Nanobody replacements against bacterial aspartate 1-decarboxylase

Target, aspartate 1-decarboxylase: MFRKVLHSKIHQAVVTEARPDYQGSLTIDANLLDQCGMRAHDAILVANCETGARFETYIFSGDRGSGVIGVNGAAAHLAKPGHRIIIIHWAYLDAKEAESHTPSVLLMNSDNTIREIVHHDLDRV

Starting nanobody binder, numbered sequentially along the chain: QVQLQESGGGLVQAGGSLRLSCAASGNISSISFMGWYRQAPGKEREFVAGIYGRLIVYADSVKGRFTISRDNAKNTVYLQMNSLKPEDTAVYYCAARRESSLGNYWGQGTQVTVSS

Predicted starting complex, target first:
Amino acid sequence: MFRKVLHSKIHQAVVTEARPDYQGSLTIDANLLDQCGMRAHDAILVANCETGARFETYIFSGDRGSGVIGVNGAAAHLAKPGHRIIIIHWAYLDAKEAESHTPSVLLMNSDNTIREIVHHDLDRV
Amino acid sequence: QVQLQESGGGLVQAGGSLRLSCAASGNISSISFMGWYRQAPGKEREFVAGIYGRLIVYADSVKGRFTISRDNAKNTVYLQMNSLKPEDTAVYYCAARRESSLGNYWGQGTQVTVSS
């Protein structure tokens, strides 16, 4: 049996641009992707801290070190520049994998630099 | 505990320019965001531009026409508004936020009116 569990999360990043006429995706600074094990084209859930909207999309890699968080396509109706968002990355793990998995959470400064990386056991609430 | 004072609003013809200022005072040592929102009659308040430490972010509707800047010595943020359109008519609010805070401190707002 596979369980859908938190793989990693980017907590309270600031949206820096919107491109409503582009392919639906979320562009993420590649430094952030590296630090939390997300990859281009992985599926993610986005939660908008300002409006409560939630939507699914996939990752485009953005310029390394730029701080870019770009909402593309239809997602541009659900999050705007200046909004803070939570980016949630899931994994599907069997029982053995789940026992050894430690999700990573990036706690963000308001300038989209990393303030802290938190690791915690899946059994904790 | 943070005071924000806006200035520079007014009436201007389409295609004209205005410069807004917002001076911050009080307990400002942990302020990590300063920026501008606007609200037209009957519409929701919307983000215009902001400075988040090293990042500068603009709403799509103003990109290329508006420029935000900051004088750290004066704790003042400026919004240079060029190529103004009637659609830019709104009350402009200065906002500031502490690191990791959910809420903003707000100024009282300054009216910008762009006539055709």

All structures and outcomes here are computed predictions, untested by experiment.

In the binder's CDR2 loop, Tyr52 rests against target Val14 and Ser110 and hydrogen bonds to the backbone of Gly82. What happens to predicted binding with the replacement Y52F?

Result: It improves, and this mutant becomes the parent, the design on which further replacements are made. Phe52 touches all three target residues without the hydrogen bond. Elsewhere, binder Arg97 gains contact with target Arg84, and binder Asp60 leaves target Ala18. The patch around Val14 seems to prefer a wholly nonpolar ring.

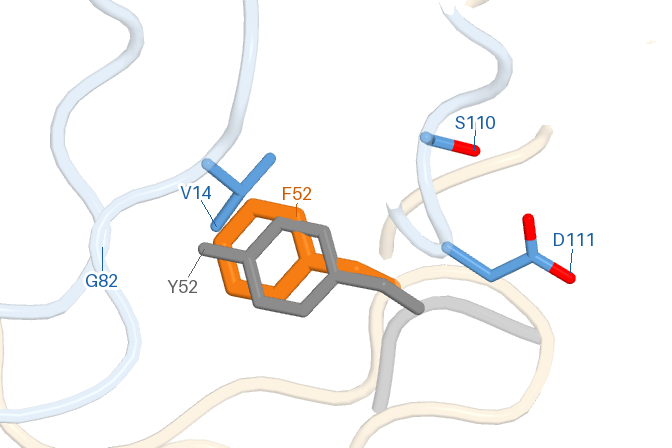
Y52F, with the old side chain gray, the new one orange, and target Val14, Gly82, Ser110 and Asp111 blue. Throughout, dashed lines are the polar contacts of just the one model drawn; the text follows the consensus of the predictions, so the two can differ.

Binder Phe52 now lies against target Val14, Gly82 and Ser110. If F52H goes into the binder, is the modelled complex more or less stable?

Result: Much less stable, so Phe52 stays. No reliable binding arrangement emerges for the mutant. Histidine is smaller and more polar, and probably covers Val14 poorly.

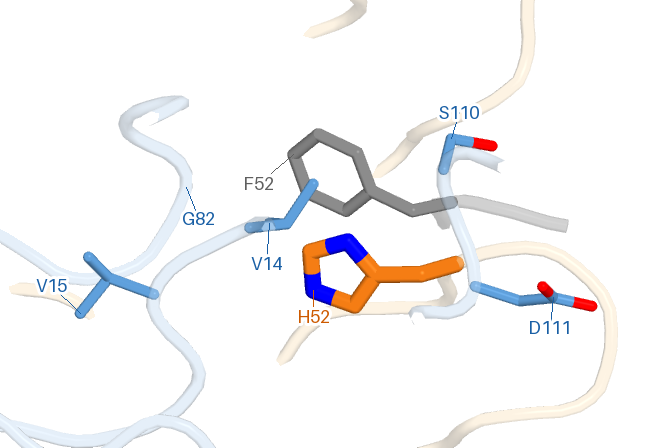
F52H beside target Val14, Val15, Gly82, Ser110 and Asp111.

Val57, also in CDR2, sits against target Thr16 and Pro81. How is the V57L mutant predicted to fare compared with the parent?

Result: It fares far worse, and Val57 is kept. The mutant cannot be placed on the target with confidence. Leucine is also nonpolar, so its extra length or different branching may be the trouble.

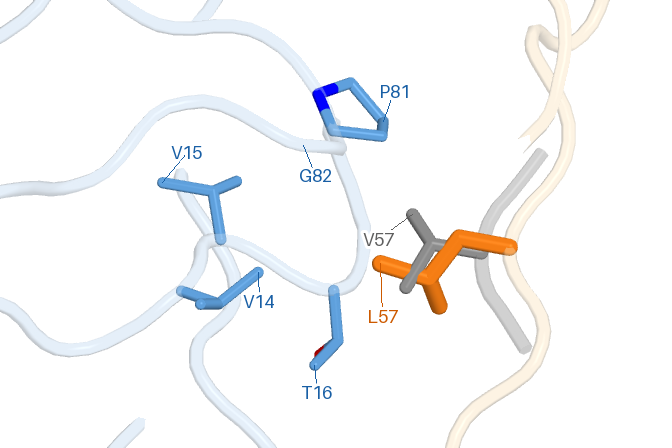
V57L with target Thr16, Pro81 and their neighbours.

In the binder's CDR3 loop, Leu102 hydrogen bonds through its backbone to target Arg84. Where does the L102I mutant rank against the parent in predicted binding?

Result: About level, and the parent is unchanged. Ile102 makes no lasting contact with the target, which suggests that the backbone bond contributes little.

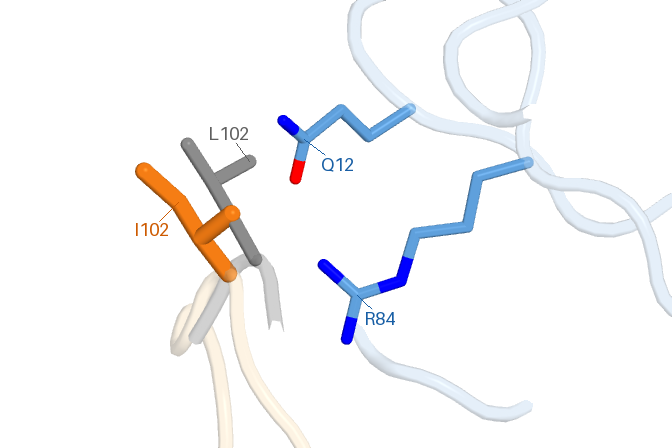
L102I near target Gln12 and Arg84.

Ser32 in CDR1 hydrogen bonds to target Ser110 in the starting design, but only grazes it in the parent. What does S32G do to predicted binding?

Result: It improves, and Gly32 joins Phe52 in the parent. Glycine also just brushes Ser110, so the contacts do not explain the gain. Extra backbone freedom is one possibility.

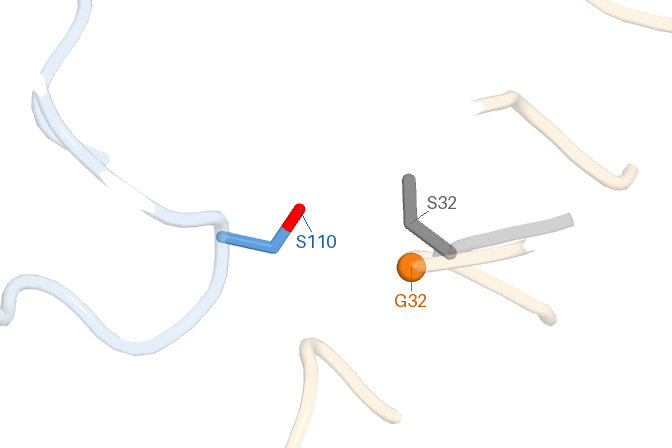
S32G beside target Ser110.

Binder Val57 offers a small nonpolar surface to target Thr16 and Pro81. With V57S, is the complex expected to be more or less stable?

Result: Far less stable, so valine remains. The mutant's position on the target is uncertain. Serine likely gives up nonpolar contact with the proline ring, and together with the leucine result this suggests that both shape and chemistry matter here.

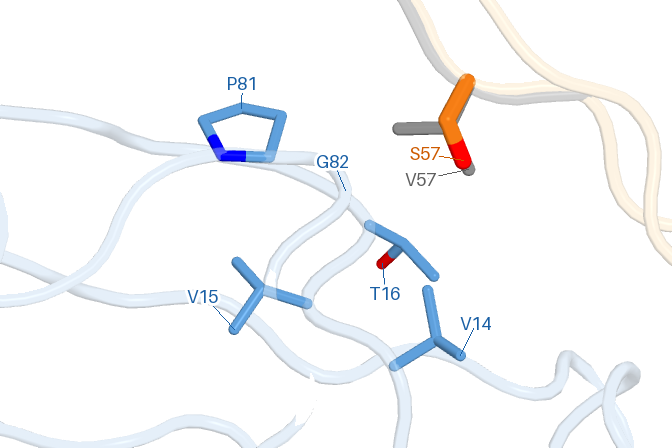
V57S laid onto the parent's pose, with target Thr16, Pro81 and their neighbours.

Ser100 in CDR3 has no consistent contact with the target. How does the S100G mutant compare with the parent in the predictions?

Result: It fares better, and the parent now carries Y52F, S32G and S100G. Gly100 lightly touches target Arg115. That seems too little to account for the gain, but glycine may let the loop bend in a way that other residues resist.

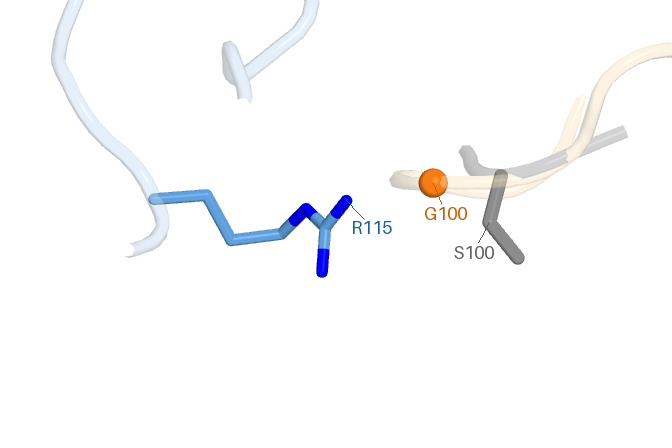
S100G near target Arg115.

Leu55 in CDR2 leans on Asp111 and Asn112 in a target loop. In modelled binding, does the L55R mutant rank above or below the parent?

Result: Below, and it is set aside. Arg55 lies against target Thr16 and Gly67 instead, and hydrogen bonds to the backbone of Ser66. Binder Phe52 gains contact with target Gly82, while binder Val57 loses target Thr16. Arginine forms no salt bridge with Asp111, and its new contacts apparently fail to repay those lost.

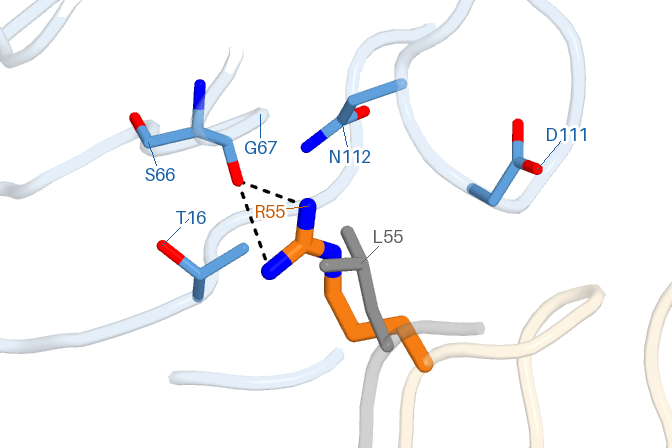
L55R among target Thr16, Ser66, Gly67, Asp111 and Asn112.

Asparagine is close in size to binder Leu55, but presents a polar amide to that residue's target partners, Asp111 and Asn112. What happens to computed binding with L55N?

Result: It gets weaker, so Leu55 stays. Asn55 touches Asp111 and hydrogen bonds to its backbone, and binder Phe52 again picks up target Gly82. Contact with Asn112 is gone, however, and the new bond may not offset both that loss and the cost of taking an amide out of water.

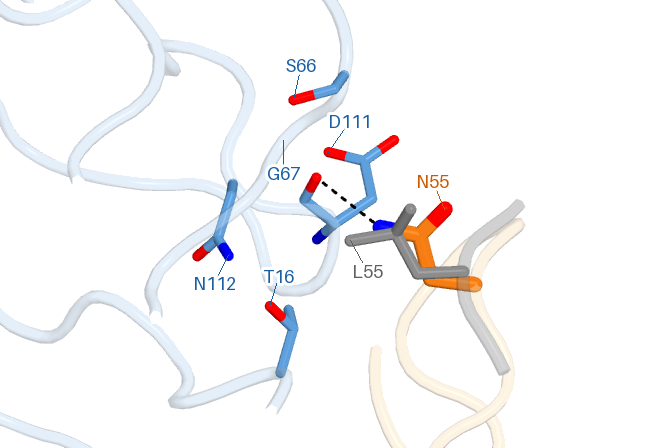
L55N with target Thr16, Ser66, Gly67, Asp111 and Asn112.

Arg97 in CDR3 lies against target Arg84, bringing two positive charges close together. Does R97Q make the predicted complex more or less stable?

Result: Much less stable, and Arg97 is retained. Gln97 hydrogen bonds to Arg84, and the backbone of binder Gly32 bonds to target Ser110. Binder Phe52 gains contact with Arg84, while binder Leu102 touches target Gln12 and loses its backbone bond to Arg84. These changes do not readily explain so large a drop. Perhaps the packing of the long arginine side chain outweighs the repulsion.

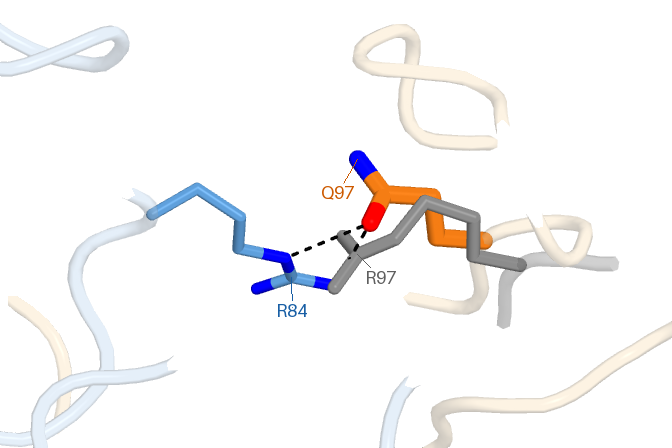
R97Q beside target Arg84.

Glu99 in CDR3 fits against target Asn109 and Ser110, hydrogen bonding to both the backbone and the side chain of Ser110. How is the E99M mutant expected to fare relative to the parent?

Result: It fares far worse and is not carried forward. No dependable pose is found for it. Methionine has a similar reach but lacks the carboxylate, so the likely cause is the loss of the hydrogen bonds to this target loop.

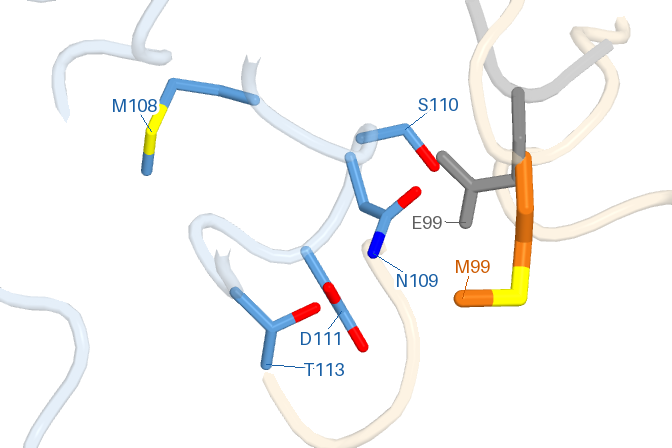
E99M with target Met108, Asn109, Ser110, Asp111 and Thr113.

Binder Gly100 makes only glancing contact with target Arg115. Where does the G100L mutant stand against the parent in predicted binding?

Result: Below it, so glycine stays. Leu100 settles against Arg115, but binder Glu99 loses its packing against target Ser110. A bulky side chain may shift the loop at the expense of a more valuable neighbour.

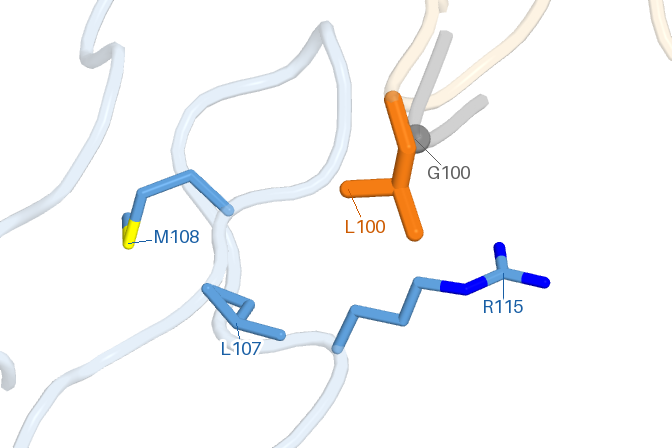
G100L near target Leu107, Met108 and Arg115.

The replacement L55I moves the branch point of the binder side chain that contacts target Asp111 and Asn112. How does predicted binding respond?

Result: It weakens, and the parent keeps leucine. Ile55 touches target Gly67 and Asp111 but misses Asn112. Arginine and asparagine miss it too, which suggests that leucine's advantage lies in spanning Asp111 and Asn112.

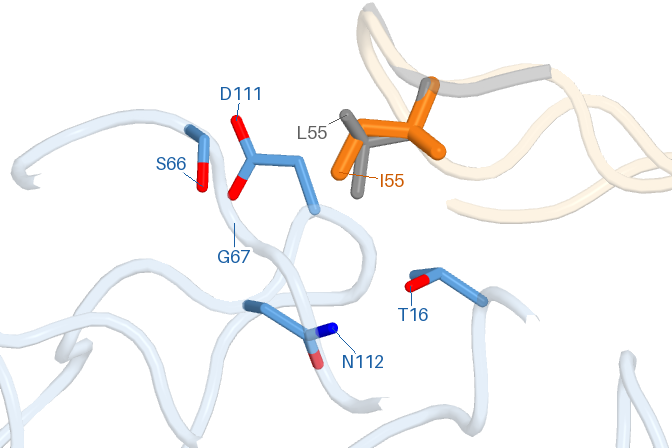
L55I among target Thr16, Ser66, Gly67, Asp111 and Asn112.

The replacement G100N adds a polar side chain where binder Gly100 skims target Arg115. Is the modelled complex more or less stable?

Result: Less stable, and Gly100 remains. Asn100 rests on Arg115 and hydrogen bonds to it, while binder Glu99 loses contact with target Asn109. Since glycine outranks serine, leucine and asparagine, small size or flexibility probably matters more here than engaging Arg115.

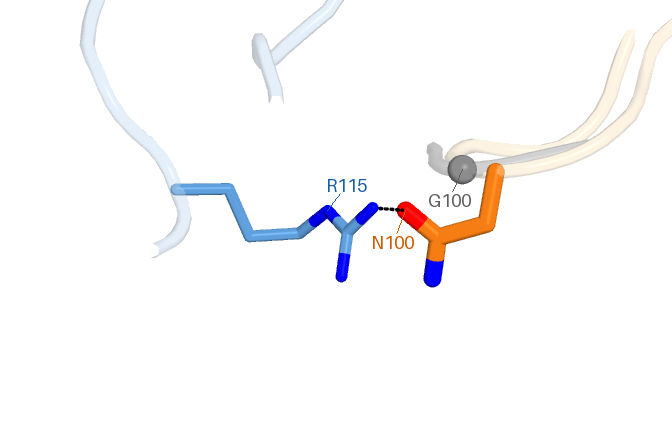
G100N beside target Arg115.

In the current parent, Phe52 contacts target Val14 and Ser110. How is the F52Y mutant, which restores the original tyrosine alongside the two new glycines, predicted to fare?

Result: It fares worse, so Phe52 is kept. Tyr52 holds both contacts and regains the hydrogen bond to the backbone of target Gly82. Phenylalanine is thus favored in both backgrounds, possibly because stripping water from the hydroxyl costs more than the bond returns.

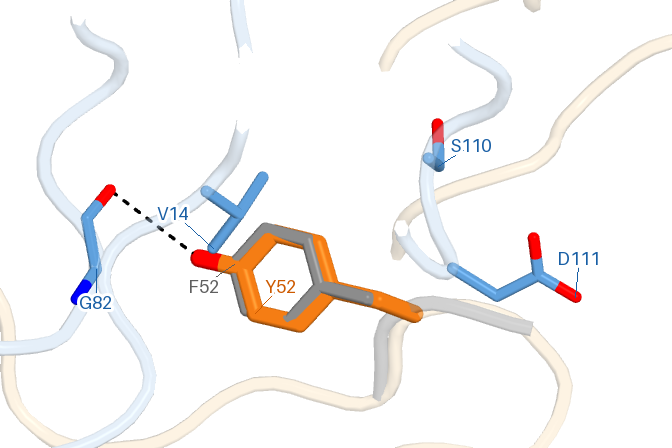
F52Y with target Val14, Gly82, Ser110 and Asp111.

The best design carries Y52F, S32G and S100G. It ranks far above the starting design in predicted binding, and its interface is modelled with confidence.

Final sequence: QVQLQESGGGLVQAGGSLRLSCAASGNISSIGFMGWYRQAPGKEREFVAGIFGRLIVYADSVKGRFTISRDNAKNTVYLQMNSLKPEDTAVYYCAARREGSLGNYWGQGTQVTVSS

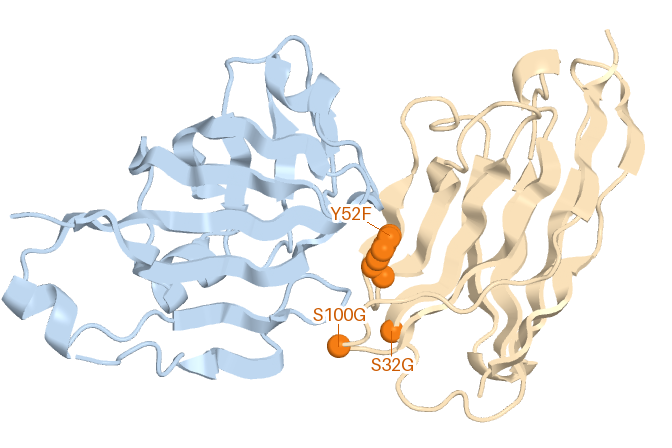
The whole final complex, with the target pale blue, the binder pale orange, and Y52F, S32G and S100G as orange spheres.

Against this target, the predictions favor closely fitted nonpolar side chains in CDR2: Phe52 on target Val14 and Ser110, Leu55 across Asp111 and Asn112, and Val57 on Thr16 and Pro81. Binder framework residue Phe47 also touches target Pro81 and Gly82, though no mutant tests it. In CDR3, they favor Glu99 hydrogen bonding to target Ser110, and Arg97 lying against target Arg84 despite the shared charge. Glycine does best among the residues tried at binder positions 32 and 100, while position 102 accepts leucine or isoleucine.

The predictions disfavor polar replacements at binder positions 52, 55 and 57, and even modest changes of nonpolar shape at 55 and 57. They also argue against giving up Arg97 or Glu99, or adding a side chain at position 100. An extra hydrogen bond is a poor guide on its own, since mutants that gain one at position 52, 55, 97 or 100 all have weaker predicted binding than their parent.